Designing a minibinder against a TM1367-like cyclophilin domain

The chemical problem at this site is to cover greasy side chains without stranding the polar groups scattered among them. The target, a cyclophilin TM1367-like domain-containing protein, presents loops, strands and a helix on which aliphatic and aromatic residues alternate with amides, charges and exposed backbone. The binder meets this surface with two helices and the loops at its ends.

The target sequence is: MHRIKIEFEKGGVFTARLLEDEAPKTCDAILKHLPFAYKFHHSIVSGQAIVTLPPDLTVEPENQRTVGVPPGTLCFLVKDPPRNVPDEIYISYGLYFVSRCSTIDFQQPVNIFGQIESGFDELKKIGNRILMHGAEIVHFSLLEE

The starting binder, 63 residues long, is: SLFGDKKFNKAEQKALLKLVEKPEKKHEKDMKVDAPHMSKKEAKDERKEFKEHMNFLRKRILR

Modelled complex:
Amino acid sequence: MHRIKIEFEKGGVFTARLLEDEAPKTCDAILKHLPFAYKFHHSIVSGQAIVTLPPDLTVEPENQRTVGVPPGTLCFLVKDPPRNVPDEIYISYGLYFVSRCSTIDFQQPVNIFGQIESGFDELKKIGNRILMHGAEIVHFSLLEE
Amino acid sequence: SLFGDKKFNKAEQKALLKLVEKPEKKHEKDMKVDAPHMSKKEAKDERKEFKEHMNFLRKRILR
């Protein structure tokens, strides 16, 4: 099982475990892509979640979840060109995230590929910081122990 | 549908506030279905988180 470091440009460092049993192909693609950095914006209608513009990788659908993700979940929304949906990476930071609330008019399932292990109070503050003050670059790297 | 750093004019604020009414109504409907399968604490925490999120969302829209 691999673990990754997640660093927000305006402060905040987190460790996440990769969910390699649940999403082996997504996790393998992430591992091959590391290290990477993307600007994460706050979503308007997806709840307590921040999201990339399309990353420079793609994966196929795997465990596809629309409900029941805890705070700190790393999600890959797989592109769906017929519906004009690009690839996206989400980080949930609270209990209210649209994938948990599967009944908004259009809910797109995501691959669940990682879980932040601690620091959820700080993560929520950062999510709200991004909501109020704008996007931040977030750095992902393999955690060496 | 992503937030940037932009401040919204009054027409944009009105449209965004209306847009977020759907998640508000939807959450209450979902909780009626989900709450019987949750502990009292879990249901309370989720309602608290949702309310807190909606307060921040409105503050951002009206910034």

All structures and binding effects here are model predictions, and experiments might show something different. Every substitution is in the binder, and each mutant is built on and compared with the baseline, the best design up to that point.

E49D/F56N changes two residues in the binder's second helix. Glu49 hydrogen-bonds to the target's Gln48, rests on Leu95 and pairs with Lys124, while Phe56 lies against the target's Asn128 and Met132. The mutant is predicted to be a tighter binder and becomes the baseline. Asp49 keeps the salt bridge and gains a hydrogen bond to the Leu95 backbone, and Asn56 hydrogen-bonds to Asn128. Both shorter side chains seem well matched to nearby polar groups, though their contributions cannot be separated.

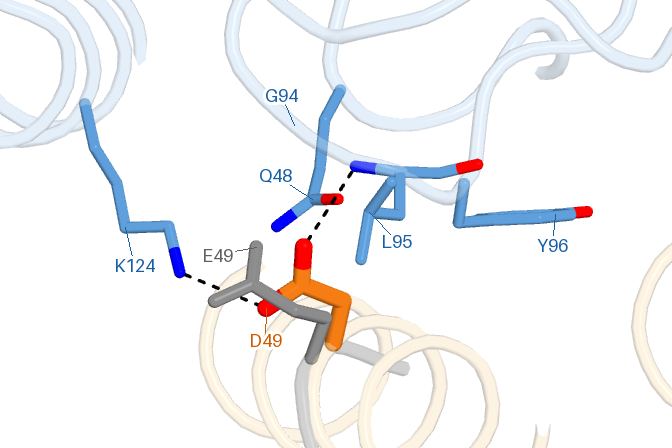
E49D beside target Gln48, Leu95 and Lys124, with the old side chain gray, the new one orange and target residues blue. Here and below, any dashes link polar atoms that lie close in one sampled model; a bond that most other predictions lack is treated as absent in the text.

R63Q alters the binder's C-terminal arginine, which hydrogen-bonds to the backbone of the target's Met132. With this substitution, predicted engagement is about the same, and the baseline stays. Gln63 only grazes Met132, so the arginine's bond probably contributes little.

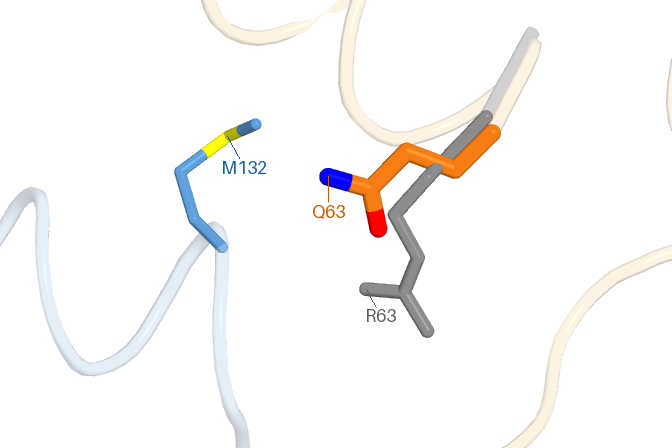
R63Q beside target Met132.

H53M replaces a second-helix histidine that nestles against the target's Gly47, Gln48 and Tyr96. The modelled complex binds far less tightly than the baseline. Met53 reaches the target's His42 but leaves Tyr96, and binder Asp49 loses its packing on Leu95. A flexible thioether appears to be a poor stand-in for a compact, polar ring here.

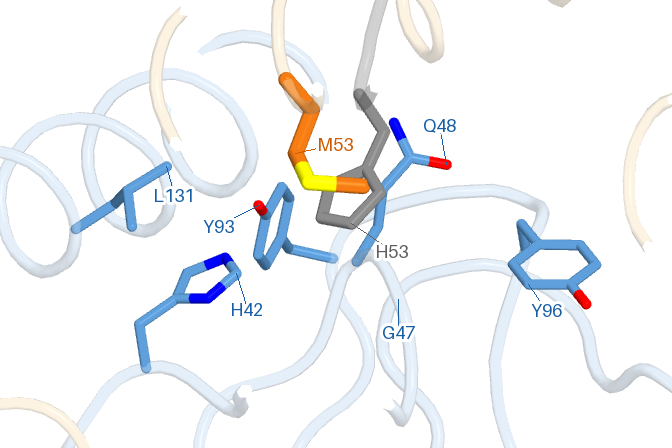
H53M among target His42, Gly47, Gln48 and Tyr96.

Next is E52S, which shortens a second-helix glutamate paired with the target's Lys124. The result is predicted to bind about as tightly as the baseline and is not kept. Ser52 has no lasting contact with the target. The lost salt bridge may be dispensable because it is exposed to water, or because binder Asp49 pairs with the same lysine.

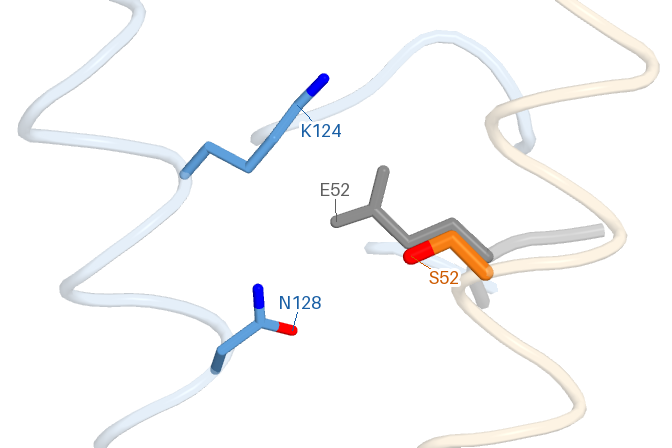
E52S near target Lys124 and Asn128.

D49N neutralizes that aspartate, which also touches the target's Gln48 and Leu95. Engagement will likely be preserved, and Asp49 stays. Asn49 merely brushes Gln48 and Lys124, so the contacts alone do not explain the tolerance. Perhaps a small polar residue suffices while binder Glu52 still attends to the lysine.

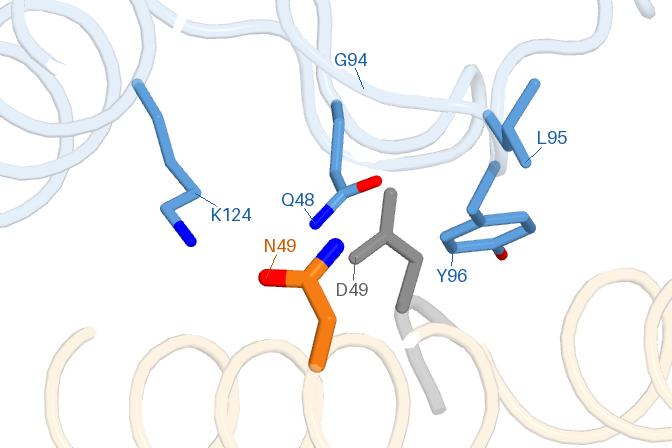
D49N near target Gln48, Leu95 and Lys124.

L16I/N56F changes a first-helix leucine lying on the target's Ile44 and restores phenylalanine where Asn56 bonds to the target's Asn128. This complex is predicted to bind less tightly. The binder shifts, Ile16 hardly reaches Ile44, and Phe56 returns to Asn128 and Met132. Binder Val20 and Pro23 find new contacts, but Asp49 loses its bond to the Leu95 backbone. Either substitution could be responsible.

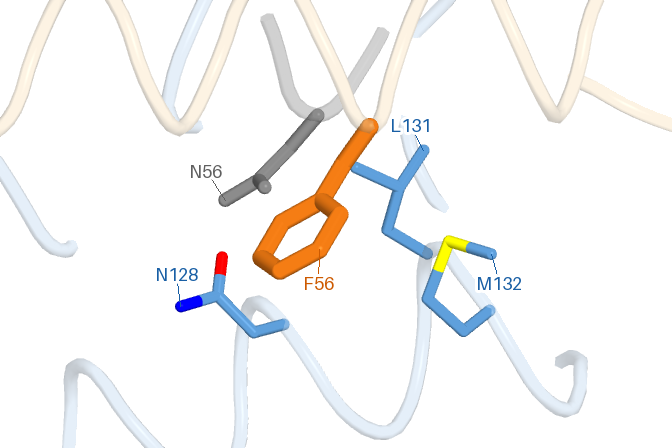
N56F beside target Asn128, Leu131 and Met132.

S1R/F3Q alters the binder's N-terminal loop. Ser1 and Phe3 make backbone-to-backbone hydrogen bonds with the target's Ile44 and His42 respectively. Ser1 also bonds to Ser102, and the phenyl ring sits among His42, Ser43, Ile44 and Leu131. The outcome is a looser binder in the prediction. Arg1 moves to the target's His41, Val51 and Leu53 and pairs with Glu88, binder Leu2 takes over the His42 bond, and Gln3 has no stable partner. The loop seems to have slipped by one residue, and the new salt bridge apparently cannot compensate.

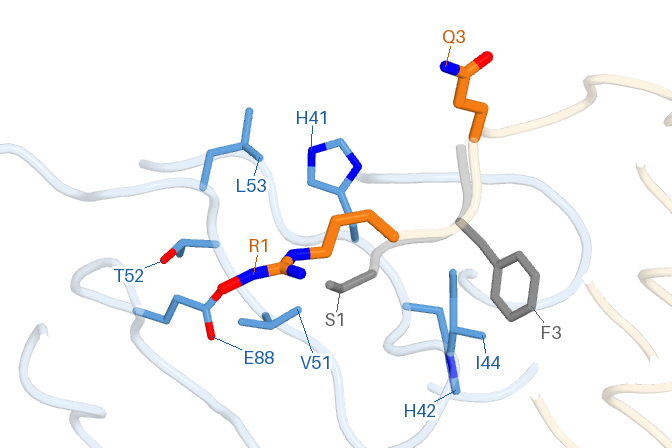
S1R/F3Q near target His41, His42, Ile44, Val51 and Glu88.

R60H acts late in the second helix, where Arg60 lies across the target's Leu131 and Met132 and hydrogen-bonds to the Leu131 backbone. Predicted engagement is severely impaired. His60 touches only Met132, and the binder's N-terminal loop suffers too: Leu2 leaves the target's His41 and Val51, and Phe3 loses its bond to His42. Histidine presumably lacks the reach that lets arginine combine packing with backbone recognition.

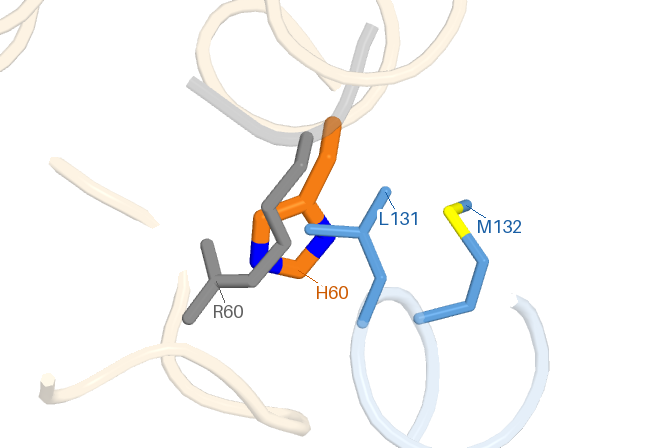
R60H beside target Leu131 and Met132.

D45G/R63Y replaces a second-helix aspartate that skims the target's Leu95, along with the arginine bonded to the Met132 backbone. The complex is expected to bind less tightly. Neither new residue holds a target contact, and binder Asp49 loses its packing on Gln48 and its bond to Leu95. Glycine may loosen the helix near Asp49, although the tyrosine cannot be cleared of blame.

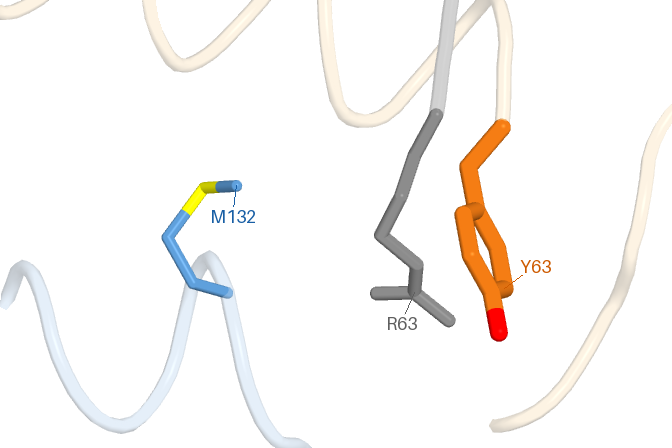
R63Y near target Met132.

D49W puts an indole in place of the aspartate that engages the target's Gln48, Leu95 and Lys124. The mutant is a much looser binder by prediction. Trp49 touches all three, plus Gly94, but makes neither a hydrogen bond nor a salt bridge. Since asparagine is tolerated, bulk against a polar patch is a likelier cause than lost charge.

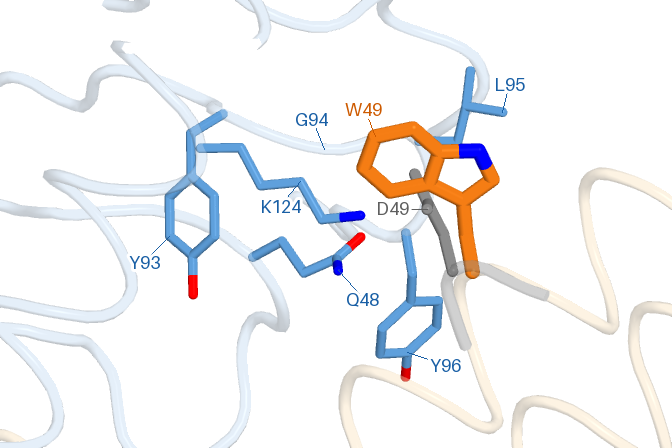
D49W among target Gln48, Gly94, Leu95 and Lys124.

P23A replaces a first-helix proline resting on the target's Val45. Engagement will likely be enhanced, and this mutant becomes the baseline. Ala23 itself scarcely touches the target's Tyr96, and binder Leu19 eases off Val45. However, binder His53 now hydrogen-bonds to the Gly47 backbone and Met54 reaches Tyr96. Removing a proline may let the helix relax and the whole binder seat better.

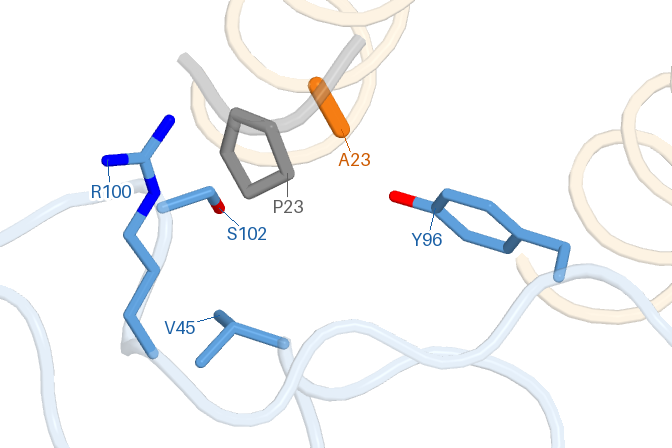
P23A near target Val45, Tyr96 and Ser102.

H53Y enlarges the ring that now bonds to the target's Gly47 and lies against Gln48 and Tyr96. The modelled complex binds far less tightly. Tyr53 retains those contacts and adds His42, but binder Asp49 comes off Gln48 and Met54 comes off Tyr96. The larger ring probably crowds its neighbours out of position.

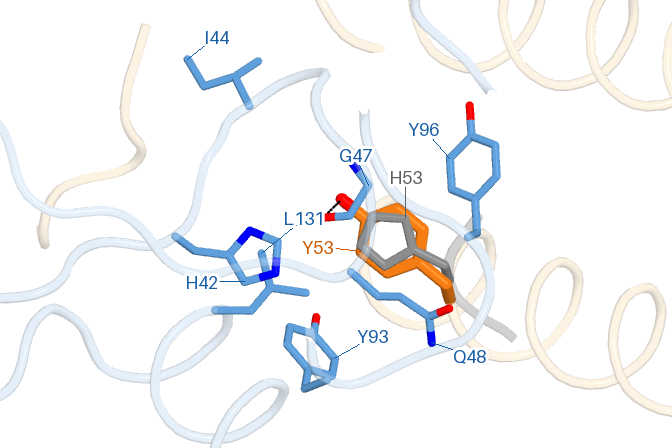
H53Y among target His42, Gly47, Gln48 and Tyr96.

F50A/E52W changes a second-helix phenylalanine on the target's Tyr96 and the glutamate paired with Lys124. The resulting binder is predicted to be looser. Ala50 still touches Tyr96 and Trp52 lies on Lys124 and Asn128, while binder His53 loses its Gly47 bond. Serine at 52 is tolerated, so the missing phenyl ring or the added indole is a more plausible cause than the broken salt bridge.

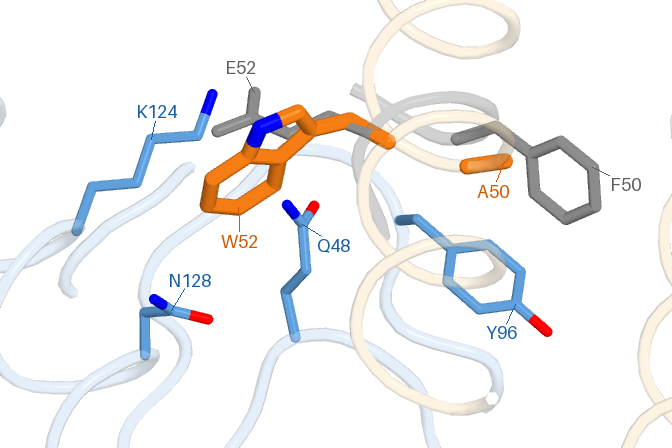
F50A/E52W near target Tyr96, Lys124 and Asn128.

L2Q/E46D alters an N-terminal leucine resting on the target's His41 and a second-helix glutamate at the fringe of Leu95 and Tyr96. With both, engagement will likely be impaired. Gln2 touches the target's His41 and Val51 and bonds to the Thr52 backbone, and Asp46 pairs with Arg100. These gains do not explain the result, though new polar bonds may fail to repay the cost of shedding water.

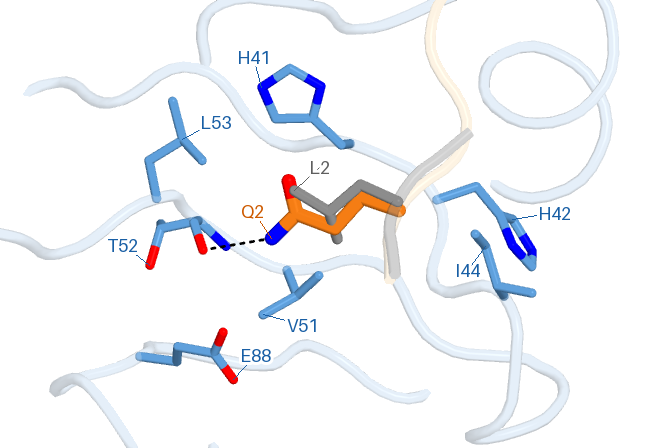
L2Q near target His41, Val51 and Thr52.

L19Y/H53L replaces a first-helix leucine in light contact with the target's Val45 and the histidine set against Gly47, Gln48 and Tyr96. This complex is computed to bind less tightly. Tyr19 rests on Val45 and bonds to its backbone. Leu53 keeps the histidine's packing partners but cannot make its Gly47 bond, and binder Met54 leaves Tyr96. The other mutants at 53 make leucine the suspect, but it is not tested alone.

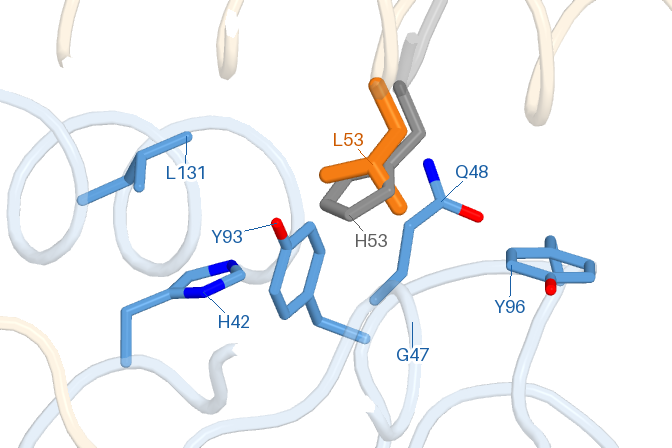
H53L among target Gly47, Gln48 and Tyr96.

E46Q/D49V removes two second-helix charges, from the glutamate bordering the target's Leu95 and Tyr96 and the aspartate engaging Gln48, Leu95 and Lys124. The prediction is a looser binder. Gln46 makes no persistent contact and Val49 touches only Leu95. Binder His27 also leaves the target's Tyr96, and Asn56 loses its bond to Asn128. Valine, branched and nonpolar, plausibly suits this polar patch poorly, though Gln46 may contribute.

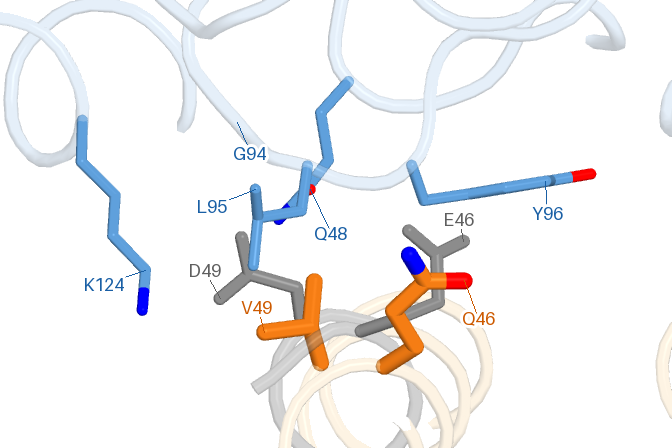
E46Q/D49V near target Gln48, Leu95 and Lys124.

F3M/R63Q changes both ends of the binder: the phenylalanine among the target's His42, Ser43, Ile44 and Leu131, and the arginine bonded to the Met132 backbone. Predicted engagement is enhanced, and the pair is carried forward. Met3 keeps the backbone bond to His42 and the packing on His42, Ile44 and Leu131, while binder Ser1 settles against Ile44. Gln63 now bonds to the Met132 backbone. R63Q alone was neutral on an earlier baseline, which points to the pliable methionine as the likelier source of the gain.

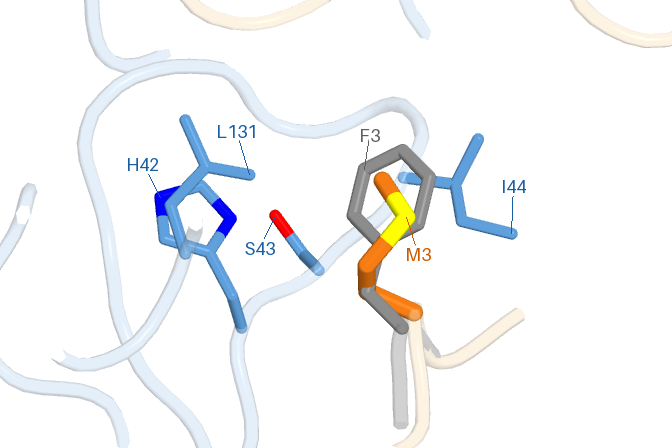
F3M among target His42, Ser43, Ile44 and Leu131.

A23L enlarges the first-helix alanine, which lies just within reach of the target's Tyr96, Ser102 and Thr103. The complex is predicted to bind more tightly and becomes the baseline. Leu23 sits against the target's Val45 and Ile104, and binder Leu19 returns to Val45, although Lys22 and Lys26 give up contacts around Thr103. Leucine appears to keep alanine's compatibility with a helix while filling a hydrophobic gap.

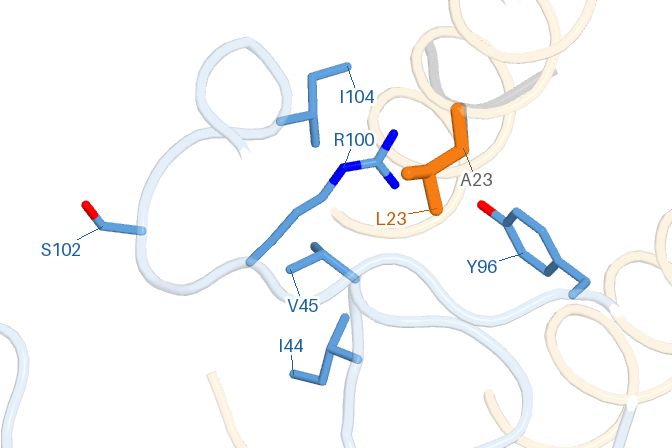
A23L near target Val45, Tyr96, Ser102 and Ile104.

M3I puts a branched side chain where methionine touches the target's His42, Ile44 and Leu131. The mutant is expected to bind about as tightly as the baseline, so Met3 stays. Ile3 keeps the backbone bond to His42 and lies on Ser43 and Ile44, without reaching Leu131. An aliphatic residue that preserves the backbone pairing seems to be enough.

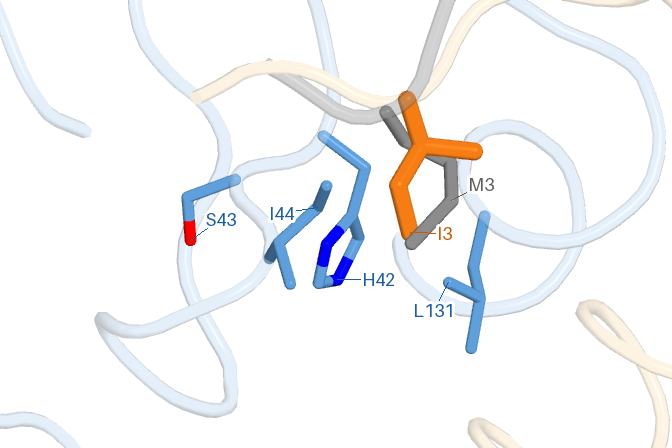
M3I among target His42, Ser43, Ile44 and Leu131.

The best design overall carries F3M/P23L/E49D/F56N/R63Q. It is predicted to bind far better than the start, with a confidently modelled interface.

Its sequence is: SLMGDKKFNKAEQKALLKLVEKLEKKHEKDMKVDAPHMSKKEAKDERKDFKEHMNNLRKRILQ

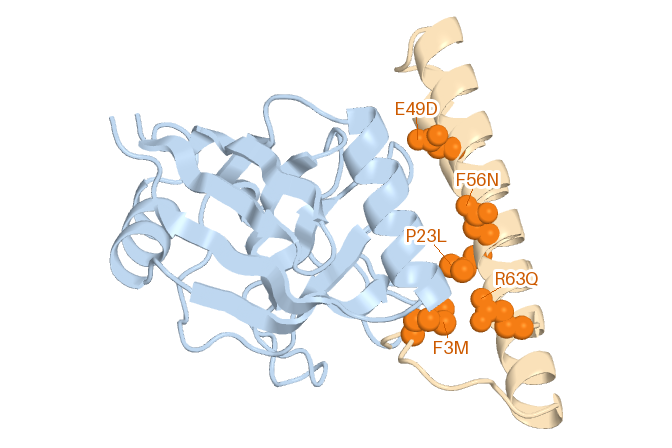
The whole final complex, with the target pale blue, the binder pale orange and side chains that differ from the start as orange spheres.

For this target, the predictions favor a binder with histidine at 53, fitted against the target's Gly47, Gln48 and Tyr96, and arginine at 60, reaching along Met132 to the Leu131 backbone. They favor an N-terminal loop paired with the backbone of the target's His42 and Ile44, with methionine or isoleucine at 3, and leucine at 23 to cover the target's Val45 and Ile104. Binder position 49 suits a small polar residue, aspartate or asparagine. Asparagine at 56, facing the target's Asn128, and the retention of Leu2, Leu16 and Phe50 are supported only by double mutants. The charges at binder positions 52 and 63 each appear optional.

The predictions argue against proline at 23, bulk at 49, shortening Arg60 to histidine, and methionine, tyrosine or probably leucine at 53. They also discourage adding contacts for their own sake, since several mutants gain interactions yet are predicted to bind more weakly, often as their neighbours lose hold of the target.